# Editing a minibinder against a Pseudomonas cupin protein

The target was an (S)-ureidoglycine aminohydrolase cupin domain-containing protein from Pseudomonas.

Target sequence: MSLGIDSVIDFAASPAQPLVETIDHGDLLSPPYQARTWVHYQDPSGAFVAGVWEAGSCVEKFVAEHEEFCQILQGTVRLTDEQGEAKEFGPGSQFTIAAGFRGLWENLGTVRKAYVTWAAP

Starting binder: MSEEEIRFLLRLASRSIRGGDQTFPAALYALYRLLEAEEMSEEDRREARRLLRRLFEKYRHTLGATEEILRDPEAMAEHLRRFYREYAEKVLPQ

Predicted structure:
């Protein structure tokens, strides 16, 4: 039996509630911050996740362990590599982060993003 | 659950714990699946317990983990099961 229309997830109509967190761990270089994560879809293997993330200002050491697509809905993200080269992404921008990227992730103010992560085999 | 699936979930958990905070749900999922597995080698079970401790150490505030829970591997496992079931019922899509 093929999957039906209920397998097509409209994030706006999704019943998902956010996981609300206070982020305070060793990779953080800034004061603790609040984050909310709506997981709108996760496949049965767990490798593919699509959702929305919203979080306050922060600076954090970041290691991309997954392939990731991001669309910024609010705020600005700055990504800086280990050589100090950076890119900023404001509202409406879209980008990918290849697994293996290492550097810093900064939220310049409150950031809201739609995202997909995929944990390759 | 196959040995191949178990090894994938172990890698998923490890990578998601190391990754950005938006991957906490993936780590939670992977460890829940591993804790529910009926058959697993002792080596893989030890690794799953190590990763469970790492998740609790990194995300103790999010998980609401007390020092008592952190000292007892079985308490951590039970806490994760309760957290995930509540989380899945209320915050993840069905």
């Amino acid at each position: 039996m093929s999957l039906g229309i209920d397998s097509v997830i409209d994030f706006a109509a999704s019943p998902a509630q956010p996981l609300v967190e206070t982020i305070d761990h060793g990779d953080l270089l800034s004061p603790p911050y609040q984050a909310r994560t709506w997981v709108h879809y996760q496949d049965p293997s767990g490798a593919f996740v699509a959702g929305v993330w919203e979080a306050g200002s922060c600076v954090e050491k970041f290691v991309a362990e997954h392939e990731e697509f991001c669309q910024i809905l609010q705020g600005t993200v700055r990504l800086t590599d280990e050589q100090g080269e950076a890119k900023e992404f404001g509202p409406g921008s879209q980008f990918t982060i290849a697994a293996g990227f290492r550097g810093l992730w900064e939220n310049l103010g409150t950031v809201r993003k739609a995202y997909v992560t995929w944990a390759a085999p | 659950m196959s040995e191949e699936e178990i090894r994938f979930l172990l890698r998923l958990a490890s990578r998601s714990i190391r990754g950005g905070d938006q991957t906490f749900p993936a780590a939670l999922y992977a460890l829940y699946r591993l804790l529910e597995a009926e058959e697993m080698s002792e080596e893989d079970r030890r690794e799953a317990r190590r990763l469970l401790r790492r998740l609790f150490e990194k995300y103790r505030h999010t998980l609401g983990a007390t020092e008592e829970i952190l000292r007892d591997p079985e308490a951590m496992a039970e806490h994760l099961r309760r957290f995930y079931r509540e989380y899945a019922e209320k915050v993840l899509p069905q």

All structures and effects described here were predicted by computation and judged at the binding interface, and none was measured.

Step 1. K58M was predicted to destabilize the complex severely. Binder Lys58, in helix 3, had rested against target His25 and formed a salt bridge with Asp27. Methionine cannot pair with a carboxylate, which may have mattered, but the variant had no reliable binding pose to inspect.

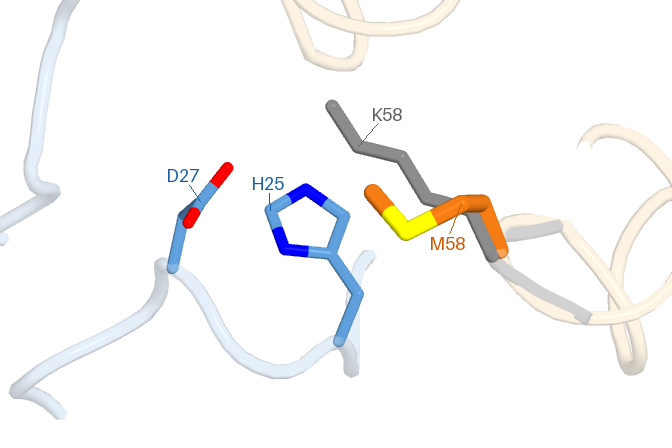
K58M laid onto the parent's pose near target His25 and Asp27, with the old side chain gray, the new one orange and target residues blue. Dashes in these pictures mark polar contacts in a single prediction; only those that persist from model to model count as bonds in the text.

Step 2. D21H was computed to be neutral and was not kept. The binder's loop residue Asp21 had hydrogen-bonded to target His25 and Tyr33, but lay near the like-charged Glu60. Histidine instead packed against target Trp53, Phe62 and Trp105 and hydrogen-bonded to Glu60 and Lys113. These gains may have been offset by losing the old bonds and binder Lys58's salt bridge.

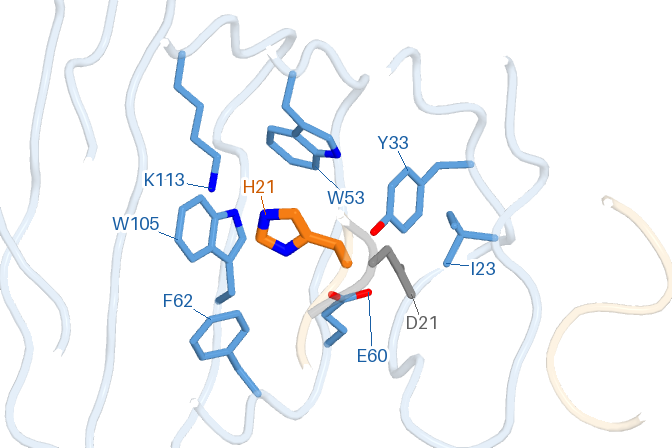
D21H with target Tyr33, Trp53, Glu60, Phe62, Trp105 and Lys113.

Step 3. R33Y, in helix 2, was expected to hurt. Binder Arg33 had only grazed target Pro44, and tyrosine found no steady partner. The cost may have been indirect, since binder Asp21 lost its packing on target His25 and the Lys58 salt bridge broke.

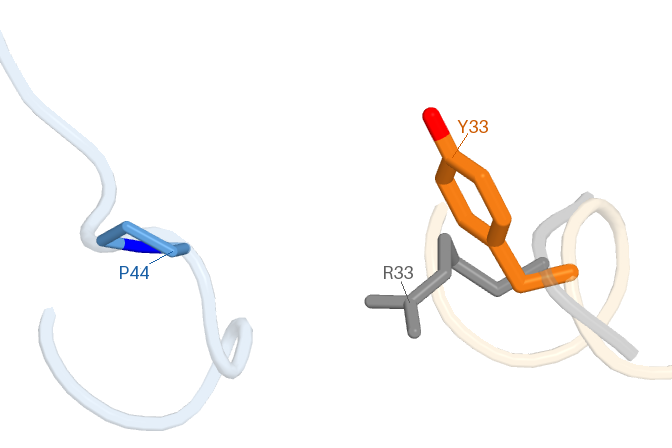
R33Y beside target Pro44.

Step 4. R15I made little predicted difference, so the parent stayed. In helix 1, binder Arg15 had hydrogen-bonded to the backbone of target Glu65 and Ala120, whereas isoleucine only packed against Glu65 and His66. Binder Arg11 took over the bond to Ala120, perhaps compensating, although binder Ser16 and Asp21 lost hydrogen bonds.

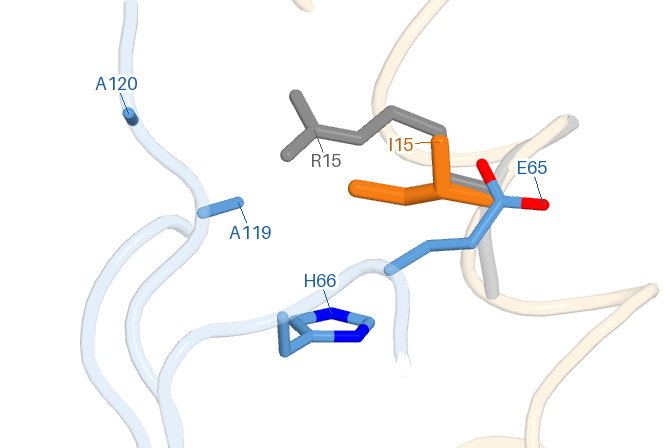
R15I with target Glu65, His66, Ala119 and Ala120.

Step 5. L12V/S16I/Q22W was computed to be highly unfavorable. Binder Leu12 had lain against target Gly46, and binder Ser16 had hydrogen-bonded to target His66. The binder's loop residue Gln22 had packed on target Trp53 and Tyr115 while bonding to Glu68. Lost polar bonds or added bulk could have been responsible, but no dependable pose emerged and the edits could not be separated.

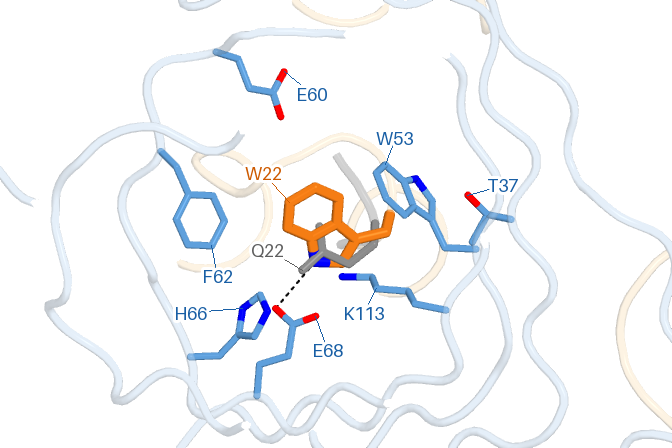
Q22W with target Trp53, Glu60, Phe62, His66, Glu68 and Lys113.

Step 6. Q22N was predicted to stabilize the complex and became the parent. The shorter amide kept the same contacts with target Trp53, Tyr115 and Glu68. Elsewhere, binder Phe24 gained packing on target Glu21, and binder His61 and Thr62 gained hydrogen bonds to target Asp24 and the Thr22 backbone, respectively. The shorter reach may have let the binder settle better, even without the Lys58 salt bridge.

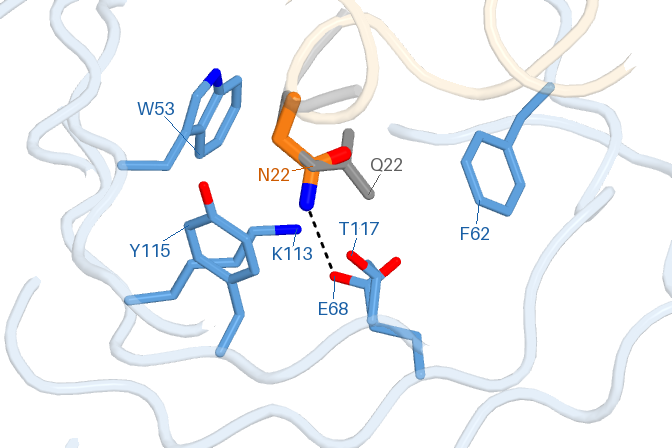
Q22N with target Trp53, Glu68, Lys113 and Tyr115.

Step 7. R15N/N22E/P93E was expected to hurt badly, and no trustworthy pose was found. It removed binder Arg15's long reach to the target backbone and replaced binder Pro93, which had rested on target His40. It also put an acid where binder Asn22 had bonded to target Glu68. Repulsion there was plausible, but was not tested alone.

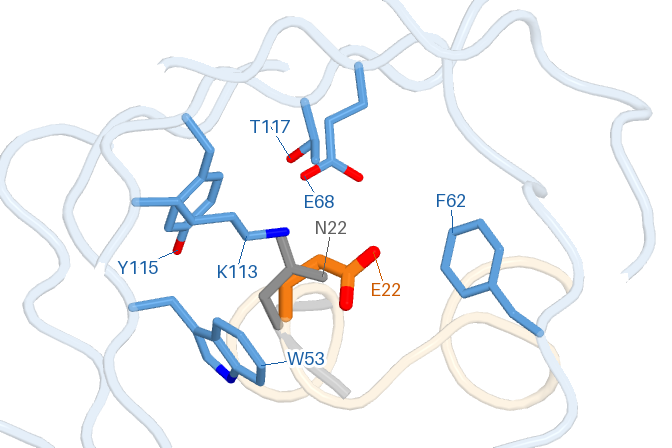
N22E laid onto the parent's pose, with target Trp53, Glu68, Lys113 and Tyr115.

Step 8. For D21N/N22F, the computed effect was unfavorable. Binder Asn21 bonded to target Glu60 and touched Trp53, giving up His25 and Tyr33. Binder Phe22 packed broadly against target Trp53, Glu68, Lys113, Tyr115 and Thr117, but could not hydrogen-bond to Glu68. Covering charged groups with a nonpolar ring may have been costly, though either edit could have contributed.

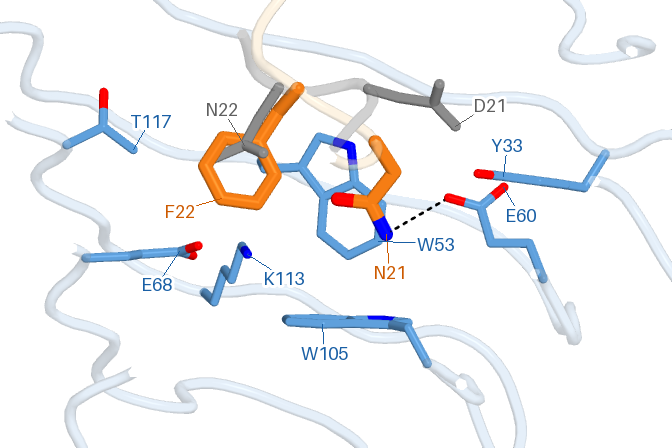
N22F and D21N with target Tyr33, Trp53, Glu60, Glu68, Lys113 and Thr117.

Step 9. D21S left predicted stability about unchanged and was set aside. Serine stayed against target Ile23 and traded the bonds to His25 and Tyr33 for one to Trp53. Relief of the repulsion from target Glu60 may have balanced the lost bonds, which included binder His61's to target Asp24.

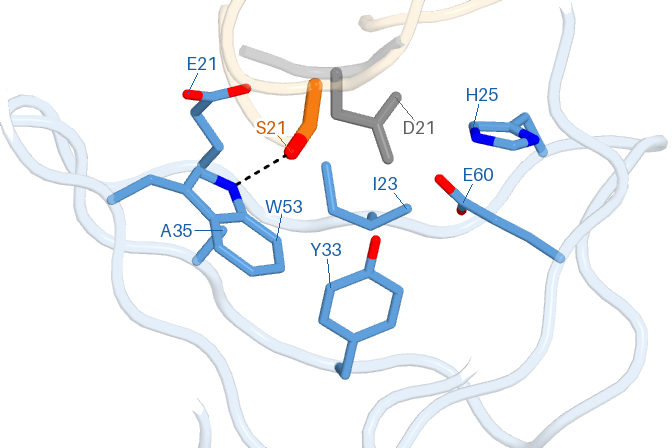
D21S with target Ile23, His25, Tyr33, Trp53 and Glu60.

Step 10. Y29Q/V91Y was computed to be favorable, and both edits were carried forward. Binder Gln29, in helix 2, hydrogen-bonded to target Gln42, replacing tyrosine's packing on Gln42, Ser45 and Gly46 and its bond to the Pro44 backbone. In helix 5, binder Tyr91 kept valine's contacts with target Gln17 and Leu19 and added Pro18, a natural partner for an aromatic ring. Binder Arg33 now bonded to the backbone of target Pro44 and Ser45, and the Lys58 salt bridge returned. Neither edit could be credited alone.

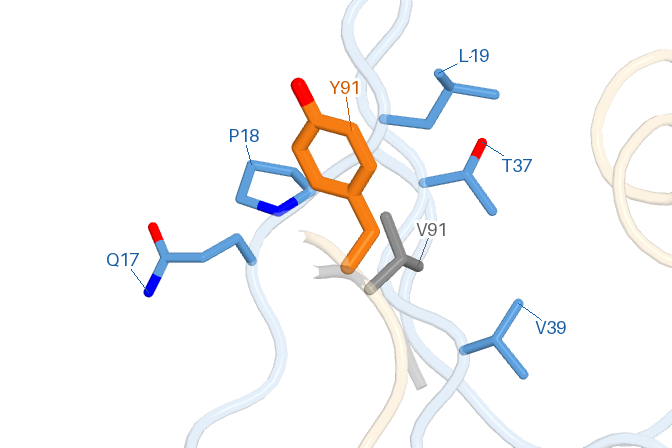
V91Y with target Gln17, Pro18 and Leu19.

Step 11. On this parent, D21H was predicted to destabilize the complex greatly. Histidine made the same contacts as in step 2, so its own partners did not explain the difference. Binder Lys58 again lost its salt bridge, and this time binder Tyr59 also lost its packing on target His25. This parent may have relied more on that patch.

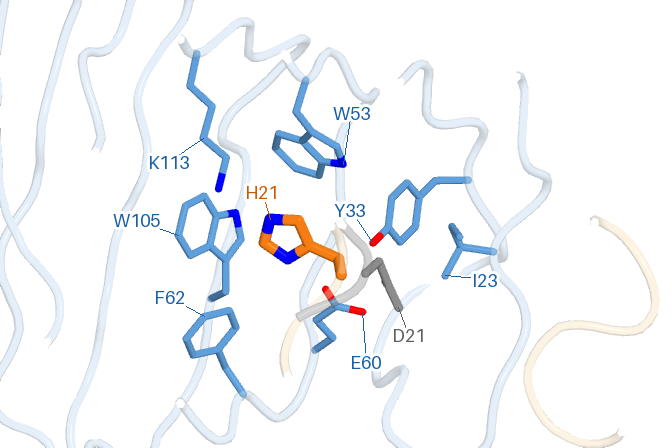
D21H with target Tyr33, Trp53, Glu60, Phe62, Trp105 and Lys113.

Step 12. F8Y/D21S was expected to hurt substantially. Binder Tyr8, in helix 1, added a hydrogen bond to target Ser45 but lost phenylalanine's contact with Ala47. Binder Ser21 behaved as in step 9. The binder's Lys58 and Tyr59 contacts were lost as in step 11, so the new hydroxyl at position 8 was not necessarily at fault.

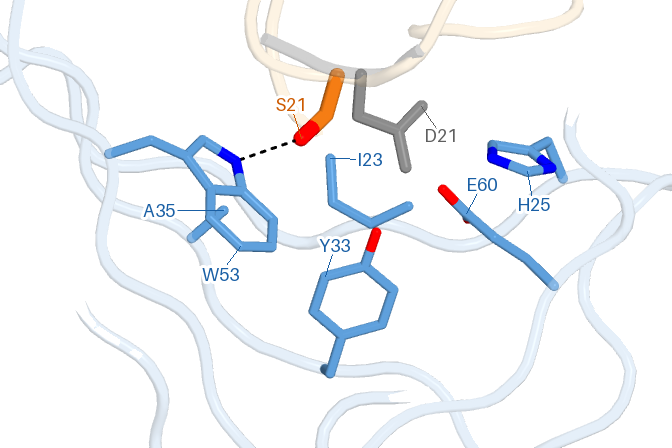
D21S with target Ile23, His25, Tyr33, Trp53 and Glu60.

Step 13. A strongly unfavorable effect was computed for L12Y/P25M. Binder Tyr12 bonded to the backbone of target Gly46 and extended leucine's packing to Ala47, His66 and Ala119. Binder Met25, in helix 2, touched target Val39 as proline had. Meanwhile, binder Phe8, Arg15 and Asp21 each lost some packing. The larger ring may have displaced its neighbors, or removing proline may have altered the adjacent loop.

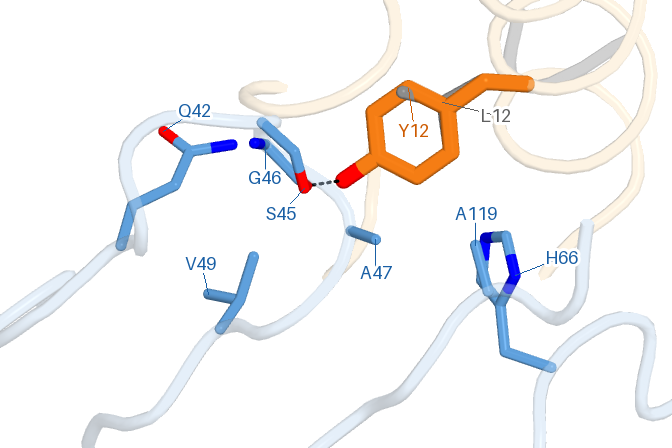
L12Y with target Gly46, Ala47, His66 and Ala119.

Step 14. H61D was predicted to destabilize the complex sharply. In this parent, the binder's loop residue His61 had only brushed target Thr22. Aspartate placed a negative charge near target Asp24, making repulsion the likely cause.

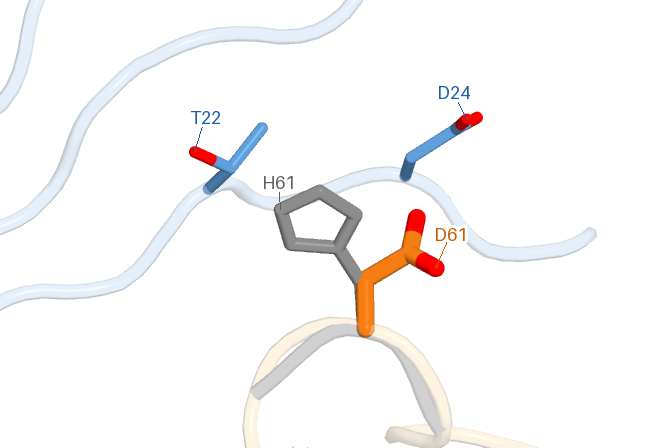
H61D with target Thr22 and Asp24.

Step 15. R15Y/K58E was expected to do serious harm and gave no convincing pose. Tyrosine removed the binder arginine that had bonded to the backbone of target Glu65 and Ala120. Glutamate reversed the charge facing target Asp27, which probably added repulsion, though the edits' shares remained unknown.

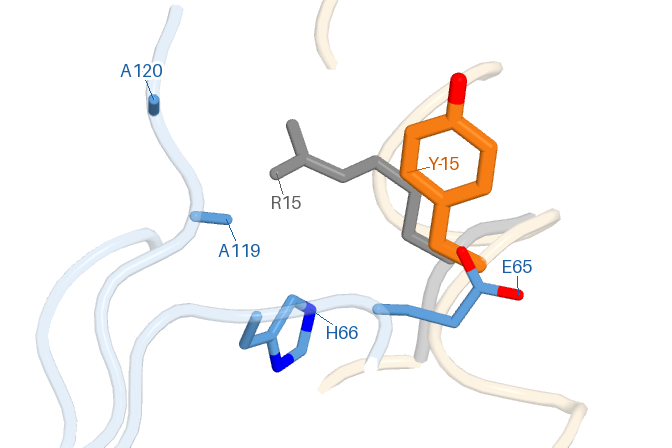
R15Y laid onto the parent's pose, with target Glu65, His66, Ala119 and Ala120.

Step 16. L9Y/D21H/Q29F was expected to help and was kept. In helix 1, binder Tyr9 hydrogen-bonded to the backbone of target Ser45, which leucine had scarcely reached. Binder Phe29 exchanged glutamine's bond to target Gln42 for packing on Ser45 and Gly46. Binder His21 again met target Trp53, Phe62 and Trp105, now without bonding to Glu60 or Lys113. Binder Asn22 bonded to target Lys113, and binder Gly20 formed a backbone hydrogen bond with target Val63. Since histidine alone had been predicted to hurt this parent, the gain appeared to require at least one accompanying edit.

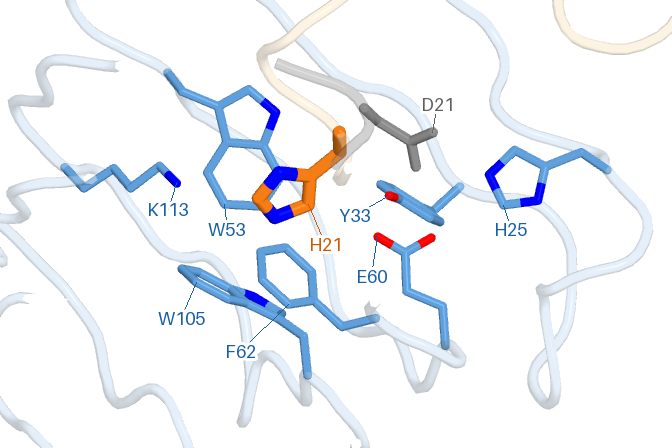
D21H with target Tyr33, Trp53, Glu60, Phe62, Trp105 and Lys113.

The step 16 design was the best overall. It carried L9Y/D21H/Q22N/Y29F/V91Y relative to the start and was predicted to form a far more favorable complex, with a confidently modelled interface.

Final binder: MSEEEIRFYLRLASRSIRGGHNTFPAALFALYRLLEAEEMSEEDRREARRLLRRLFEKYRHTLGATEEILRDPEAMAEHLRRFYREYAEKYLPQ

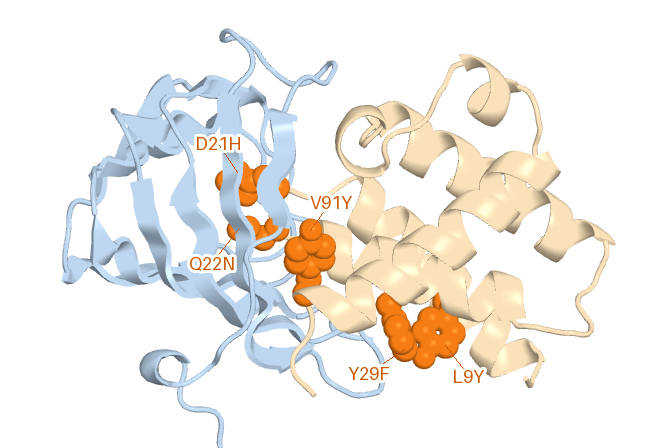
The final complex, with the target pale blue, the binder pale orange and side chains that differ from the start as orange spheres.

The predictions favored a compact amide at binder position 22, against target Trp53 and Tyr115 and within reach of Glu68 or Lys113. Asn22 was the only improvement isolated by a single edit. Binder His21 suited the neighboring aromatic pocket only in combination with Tyr9 and Phe29, which met the target's Ser45–Gly46 loop. Binder Tyr91 covered target Gln17 to Leu19, also as part of a combined gain.

The rest of the modelled interface relied on nonpolar binder residues Phe8, Leu12, Phe24, Pro25, Leu92 and Pro93 for packing. Binder Arg15, Ser16 and Arg18 supplied polar contacts around target Glu65 and His66, although Arg15 tolerated isoleucine, and binder Thr62 bonded to target Glu21.

Above all, the predictions argued against an acid at binder position 61, near target Asp24, and against methionine in place of binder Lys58 or tyrosine in place of Arg33. With less certainty, since these came in combinations, they disfavored acids at binder positions 22 and 58 and large rings at 12 and 22, even where a ring added contacts.